The binder covers a surface made of a helix, the loop after it and the exposed edge of a neighbouring strand, on a RelE/ParE family toxin from a type II toxin-antitoxin system of Lachnospiraceae. Every structure and outcome here comes from computation, with nothing measured at the bench.

Target sequence: MFGGNAALATSLFARINAMQQASVIKDIVMMPTFHFHKLSGNMDGFFAIDVKTRRDLWRIIIQPLDENEEPYDPCNIDEIAGVVRIVEVKEVSKHYE

Starting minibinder, 63 residues: HKRLKANIKISESIFNVALMLMTRRMGLSKEFDEDGKHYFLFKTPRGKIYLYRYGDDFFLEVT

Folding the sequences together gives this model.
């Protein structure tokens, strides 16, 4: 089913630790191995990073929050990445259903 | 002040591996029951990480 569960869990927690250490969301956006990208459609305002690699299809879905813990509207990541200090993890899921 | 928030469902297999790895690397801070949930708490310099079971489901919580 999901070979290397230890490797996936290890990478998941490394991503969690990295996100905890980030000062602002820009630190996450700029990590090349995370492949940070905007989601579209009914997931507007949400973003994804790879759990481990692009090929294993697992993603961490995140949402930037303002200082009142509310979503940005509009959510223009290029304008806000340097100031977003609160990030919520919404789910960890496999993308290719 | 920067904060990562999470309270998400994870698979049993990921939960079991995470519990083993975090216990080995940081030590389990506390194990307790509350509101039908069974918690494993890990303290970090940046906040708290809980792994917990609730019914047949498994969760990661970060505060």
């Amino acid at each position: 089913m999901f070979g290397g569960n230890a490797a996936l869990a290890t990478s998941l927690f490394a991503r969690i630790n990295a996100m905890q250490q980030a000062s602002v969301i820009k630190d996450i956006v700029m990590m090349p191995t995370f492949h940070f990208h905007k989601l579209s459609g009914n997931m507007d305002g949400f973003f994804a990073i790879d759990v481990k690699t692009r090929r294993d299809l697992w993603r961490i879905i995140i949402q930037p929050l303002d200082e009142n813990e509310e979503p940005y509207d509009p959510c223009n990541i290029d304008e806000i990445a340097g100031v977003v200090r609160i990030v919520e993890v919404k789910e960890v899921s496999k993308h290719y259903e | 002040h920067k904060r990562l928030k999470a309270n998400i469902k994870i698979s049993e297999s990921i939960f079991n591996v995470a519990l083993m790895l975090m216990t080995r690397r940081m030590g389990l801070s506390k194990e307790f029951d509350e509101d039908g949930k069974h918690y494993f708490l890990f303290k970090t310099p940046r906040g708290k990480i809980y792994l917990y079971r609730y019914g047949d489901d498994f969760f990661l919580e970060v505060t």

The binder's first strand pairs with the target's edge, where R3 and K5 make backbone hydrogen bonds to target R85, V87 and V89. Its helix lies along the target helix from N5 to F13. Each trial changes the best binder so far, called the template.

Trial 1 is L51Y, in the fourth strand, where leucine only grazes target F13. Predicted affinity stands below the template's. Tyrosine also grazes that ring, while binder L60 loses its contact with it, so the larger side chain may disturb nearby packing.

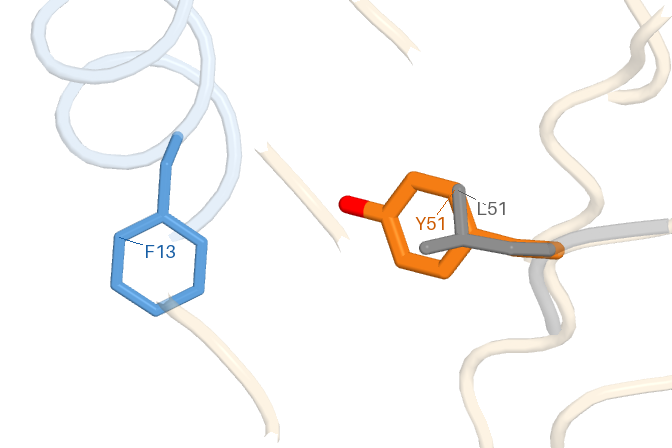
L51Y beside target F13, with the old side chain gray, the new one orange and the target blue. These views use one predicted model apiece and draw its polar contacts as dashes; the text follows the consensus of the predictions, so the two can differ.

Trial 2, K5L, replaces a first-strand lysine that lies against target E69 and E88, forming a salt bridge with the former. The predicted effect on binding is strongly negative. No reliable pose emerges, but leucine plausibly suits this acidic spot poorly because it has no positive charge.

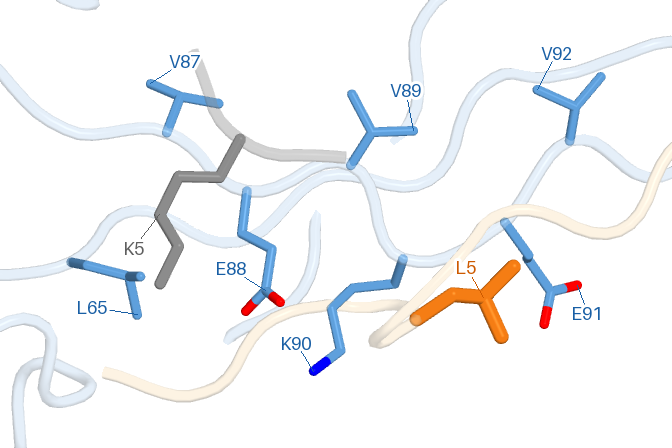
K5L laid onto the template's pose, near target V87, E88 and V89.

Trial 3 is L4F, at a first-strand leucine nestled among target I16, M19, Q20, V87 and V89. Should the binder carry it, affinity is expected to fall sharply. The complex cannot be placed with confidence; the ring may be too large for this groove between helix and strand.

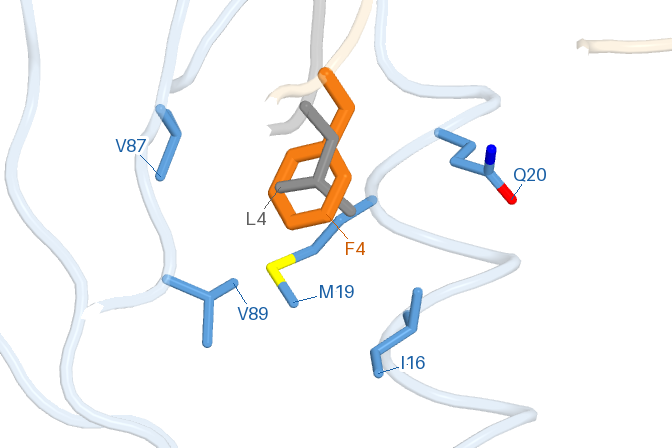
L4F among target I16, M19, Q20, V87 and V89.

Trial 4, K5F/A6Y, changes the lysine bridging to target E69 and the adjacent alanine resting on target V89. Predicted binding heads steeply downward. The pose is uncertain and the changes cannot be separated, though losing the charge and crowding the paired strands could both contribute.

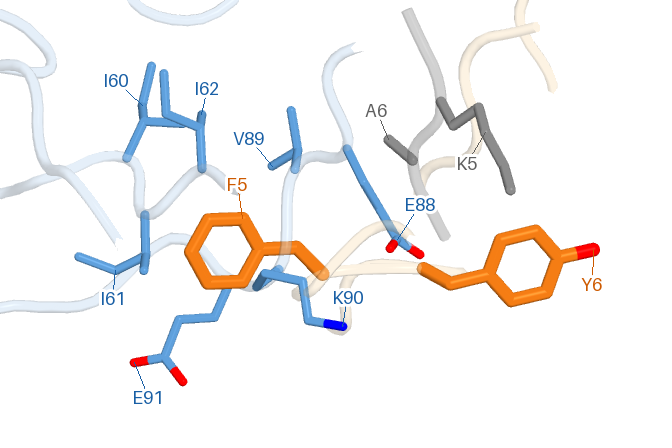
K5F/A6Y laid onto the template's pose, near target E88, V89 and K90.

Trial 5 is V17R/L60F. The helix valine touches target A6 and A9, and the fifth-strand leucine touches target F13 and I16. Modelling gives severely impaired binding, with no dependable pose. Either larger side chain might hold the binder away from the target helix.

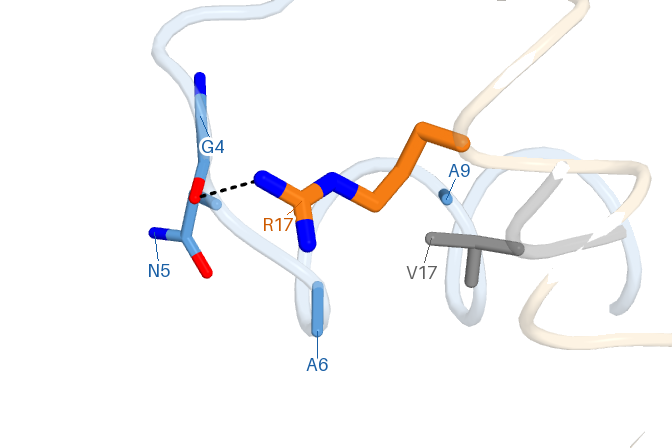
V17R near target N5, A6 and A9.

Trial 6, K2I, alters the binder's opening loop, where lysine rests on target A22 and S23. Predicted affinity stands far above the template's, and the change is carried forward. Isoleucine makes a backbone hydrogen bond to target A22 and packs against target A22, V24, I25, R85 and V87, although binder L21 loses target T10. A branched hydrocarbon probably buries this largely nonpolar pocket better than a charged side chain can.

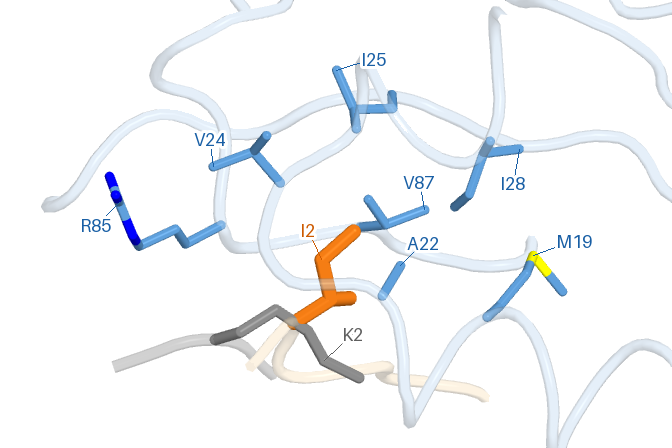
K2I among target A22, V24, I25, R85 and V87.

Trial 7 is I8V/M26Y. The first-strand isoleucine touches target V89, E91 and V92, while the helix methionine has no consistent target contact. The computed effect on binding is positive, and both changes join the template. Valine keeps those partners and adds target K90, and tyrosine finds no steady partner. Binder I14 now reaches target L8 and W58, and binder L21 regains target T10. The helix may seat better, but neither change can be credited alone.

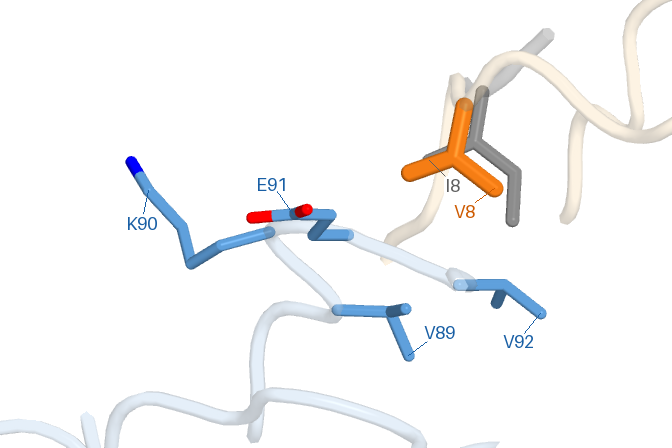
I8V beside target V89, K90, E91 and V92.

Trial 8, I2Y/V17S, replaces the isoleucine in the loop pocket and the valine on target A6 and A9. With both in place, affinity is expected to hold about steady. Tyrosine trades the backbone bond with target A22 for a hydrogen bond to the backbone of target M19, leaving target I25 but still covering much of the pocket. Serine only brushes the target helix, and several contacts shift elsewhere. Gains and losses may cancel, and the template stays.

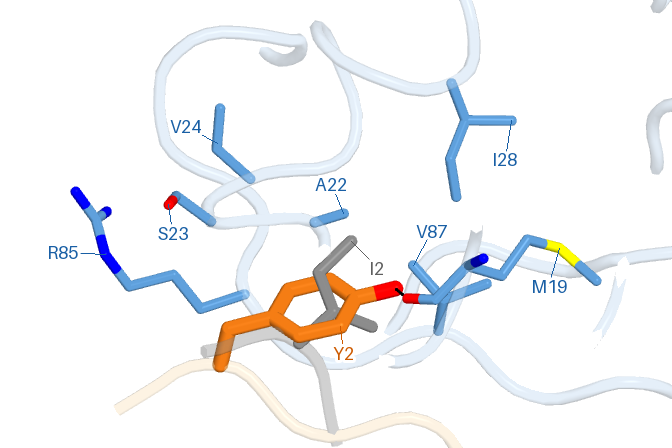
I2Y among target M19, A22, V24, R85 and V87.

Trial 9, I2N/I14V, changes that pocket isoleucine and the helix isoleucine on target L8 and W58. Modelled binding moves sharply downward. Asparagine bonds to the backbone of target Q20 and A22 but gives up target V24, I25, R85 and V87, while valine exchanges target W58 for A9. Lost nonpolar packing at either site probably outweighs the new hydrogen bonds.

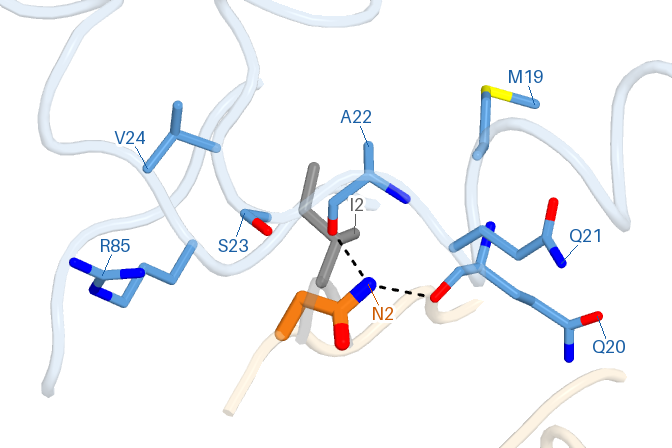
I2N near target Q20, A22, S23 and V24.

Trial 10 is H1R/R3K. The terminal histidine skims the target's loop region, while the arginine pairs with the target strand and, in this template, forms a salt bridge with target E69. The prediction is essentially unaltered binding, and neither change is kept. The new R1 remains peripheral, and K3 preserves the bridge and backbone bonds, suggesting that either positive residue serves at position 3.

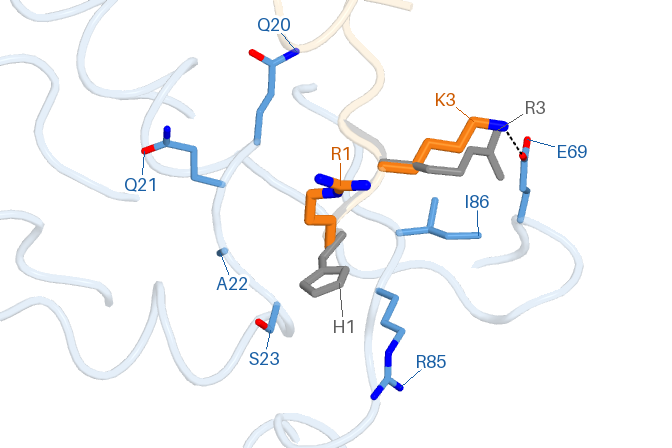
H1R/R3K near target Q20, A22, S23, E69 and R85.

Trial 11 makes L4F on the current template, whose leucine still sits among target I16, M19, Q20, V87 and V89. Computed affinity stands far below the template's. Phenylalanine touches the same residues, so the contacts do not explain the drop, though a poor fit for the rigid ring would agree with trial 3.

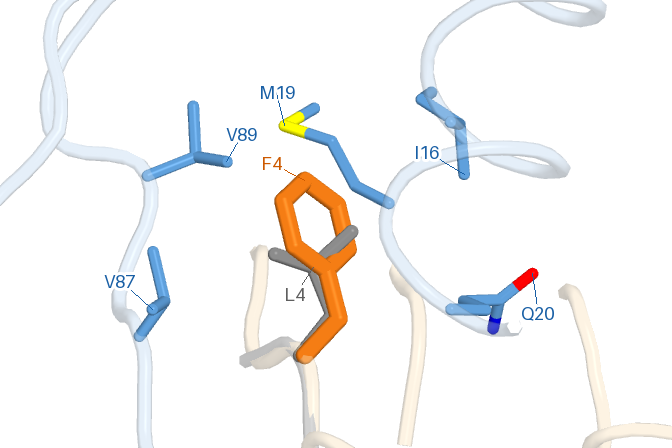
L4F beside target I16, M19, Q20, V87 and V89.

Trial 12, I49R, replaces a fourth-strand isoleucine lying against target F13. The predicted effect on binding is positive, and arginine enters the template. It hydrogen-bonds to target N17 and Q20. Its long reach and hydrogen-bond donors probably suit these amides on the polar part of the target helix.

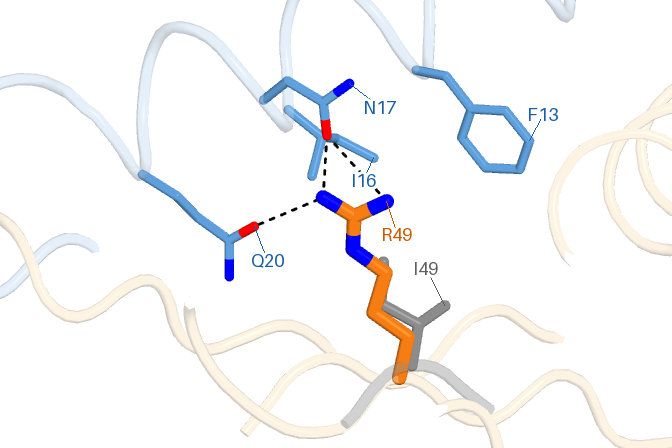
I49R near target F13, I16, N17 and Q20.

Trial 13 is R3K alone. Besides its backbone bonds, the arginine bridges to target E69 and now touches target I86. Should the binder carry lysine, predicted affinity stays about level, so the template keeps arginine. The bridge and backbone bonds survive, while the contact with target I86 and that of binder I2 with target I28 disappear, apparently at little cost.

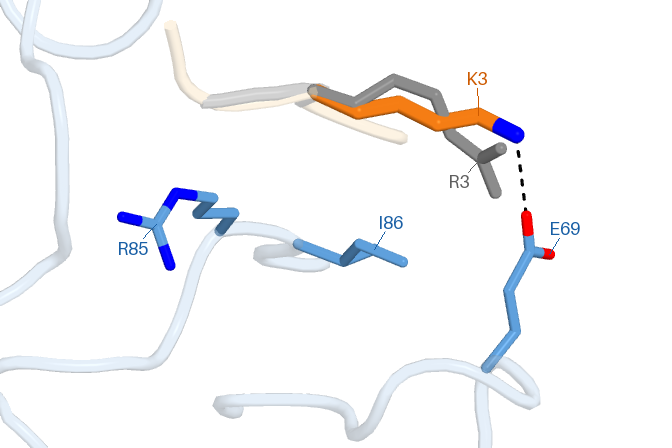
R3K beside target E69, R85 and I86.

Trial 14, N7Y/V8Y, changes a first-strand asparagine that brushes target V89 and the valine on target V89 and E91. Predicted binding turns steeply downward. There is no trustworthy pose to inspect, but one or both rings may obstruct strand pairing.

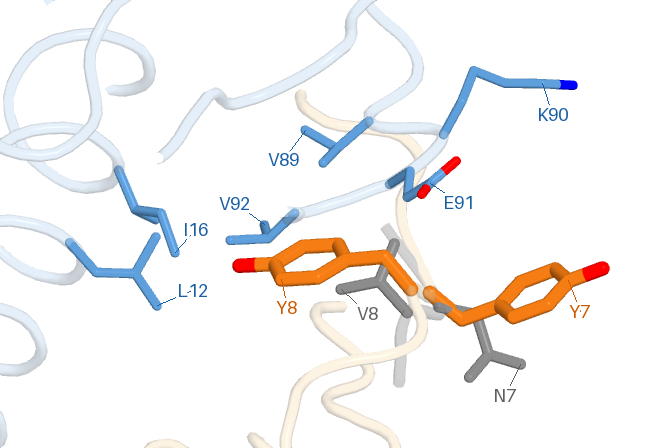
N7Y/V8Y near target L12, V89, K90 and E91.

Trial 15 is A6R, at the alanine against target V89. Modelling indicates greatly impaired binding and yields no secure pose. Arginine probably brings too much bulk, or an unpaired charge, to a nonpolar spot that accommodates a methyl group.

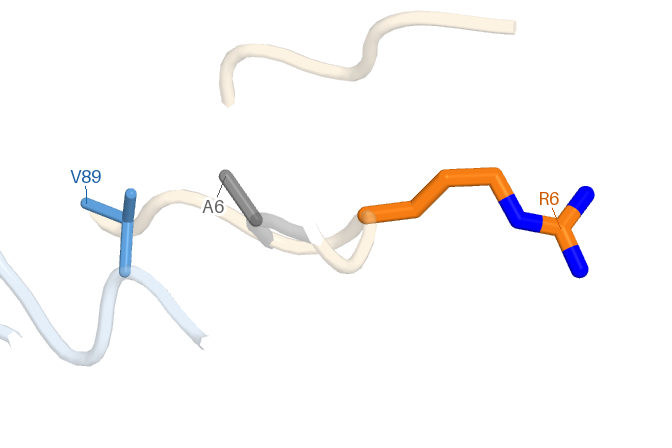
A6R beside target V89.

Trial 16, A18L/V62I, enlarges a helix alanine on target F13 and a fifth-strand valine that just reaches target Q20. Predicted affinity stands above the template's, and both changes are kept. Leucine stays on target F13, now joined by binder R25, while isoleucine lightly touches target I16 and Q20. Fuller burial of the aromatic ring is a plausible reason, although the two changes are not tested apart.

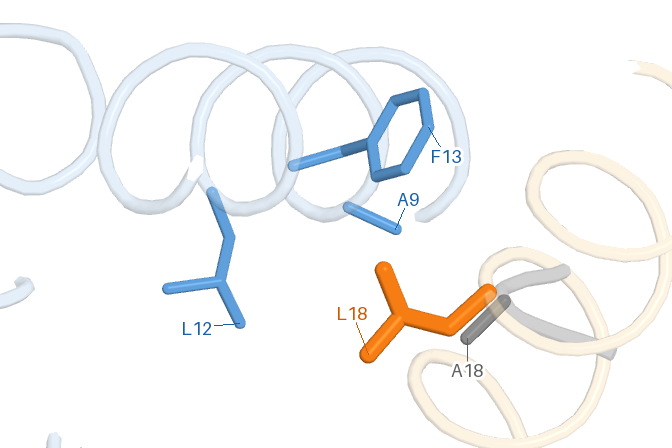
A18L near target A9, L12 and F13.

Trial 17 is L21N, at a helix leucine covering target T10 and F13. The modelled effect on binding is negative. Asparagine hydrogen-bonds to the threonine and still touches the ring, but that bond probably fails to repay the loss of nonpolar surface.

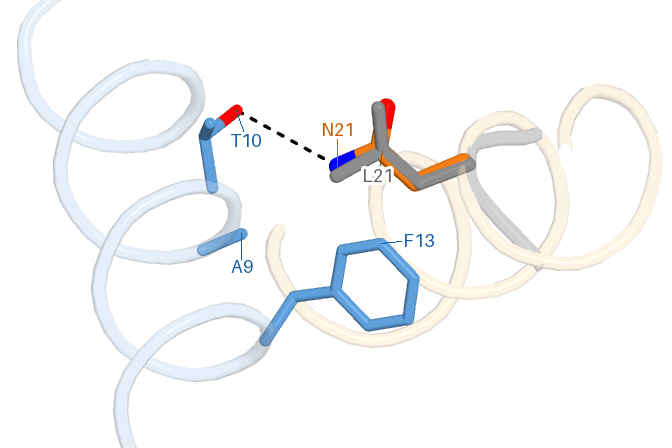
L21N beside target A9, T10 and F13.

Trial 18, I2Y/L21Y, changes the loop-pocket isoleucine and the same helix leucine. With this pair, affinity is expected to fall a long way. Y2 sits as in trial 8, missing target I25 and I28. Y21 keeps leucine's partners and hydrogen-bonds to target T10, while binder I14 shifts from target W58 to L8. The ring at position 21 may displace the helix, but I2Y is never tested alone and could share the blame.

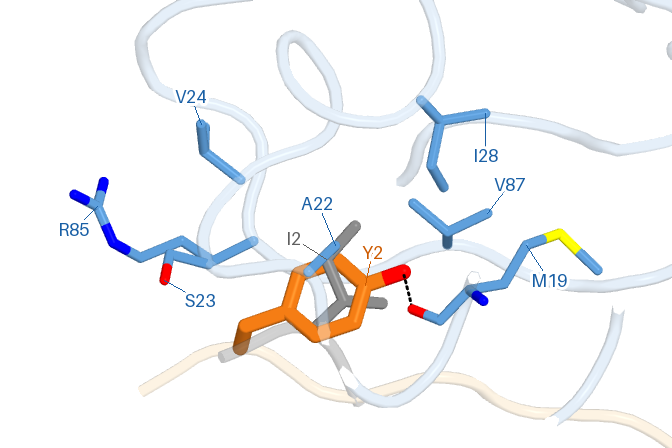
I2Y among target M19, A22, V24, I28 and V87.

Trial 19 is V8K/I14M. Here the valine touches target V89, K90 and E91, and the isoleucine touches target A9 and W58. The computed direction for binding is sharply downward. Lysine retains only target K90, bonding to its backbone, and methionine lies on target L8, A9 and L12, away from the tryptophan. Binder S13 also stops packing against target N5. Looser packing at this end of the interface is a likely cause, through either change.

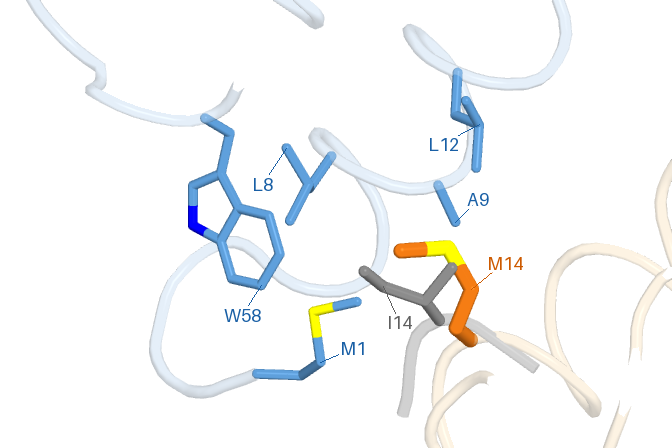
I14M near target L8, A9, L12 and W58.

The best design comes from trial 16, carries K2I/I8V/A18L/M26Y/I49R/V62I, and is predicted to bind far better than the start, with a confidently modelled interface.

Final sequence: HIRLKANVKISESIFNVLLMLMTRRYGLSKEFDEDGKHYFLFKTPRGKRYLYRYGDDFFLEIT

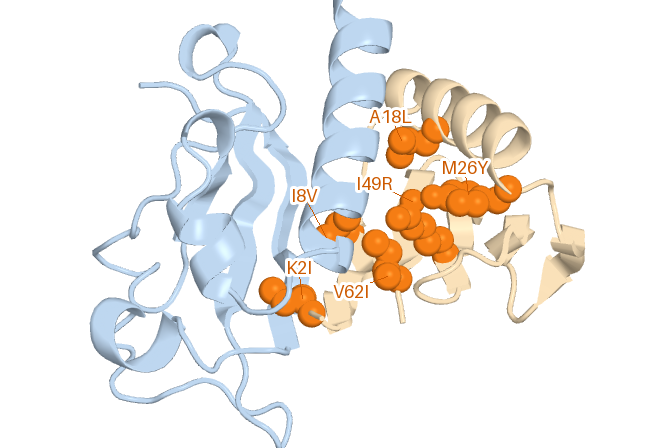
The final complex, with the target pale blue, the binder pale orange and side chains that differ from the start as orange spheres.

The predictions favor a binder that pairs a strand with the target's edge from R85 to V89 and fits compact side chains around it. On the binder, that means isoleucine at position 2 for the loop pocket, leucine at 4 for the groove, alanine at 6 and a small branched residue such as valine at 8. Positive charges at 3 and 5 face target E69, with arginine and lysine about equal at 3.

Along the target helix, the predictions favor nonpolar binder residues: I14 near target W58, V17 on target A6 and A9, and L18, L21 and M22 around target F13, which binder R25 and Y26 also touch in the final complex. Arginine at 49 suits target N17 and Q20. They argue against bulky replacements at binder positions 4, 6 and 8, removing the charge at 5, tyrosine at 51, and trading nonpolar packing at 2 or 21 for an asparagine's hydrogen bonds.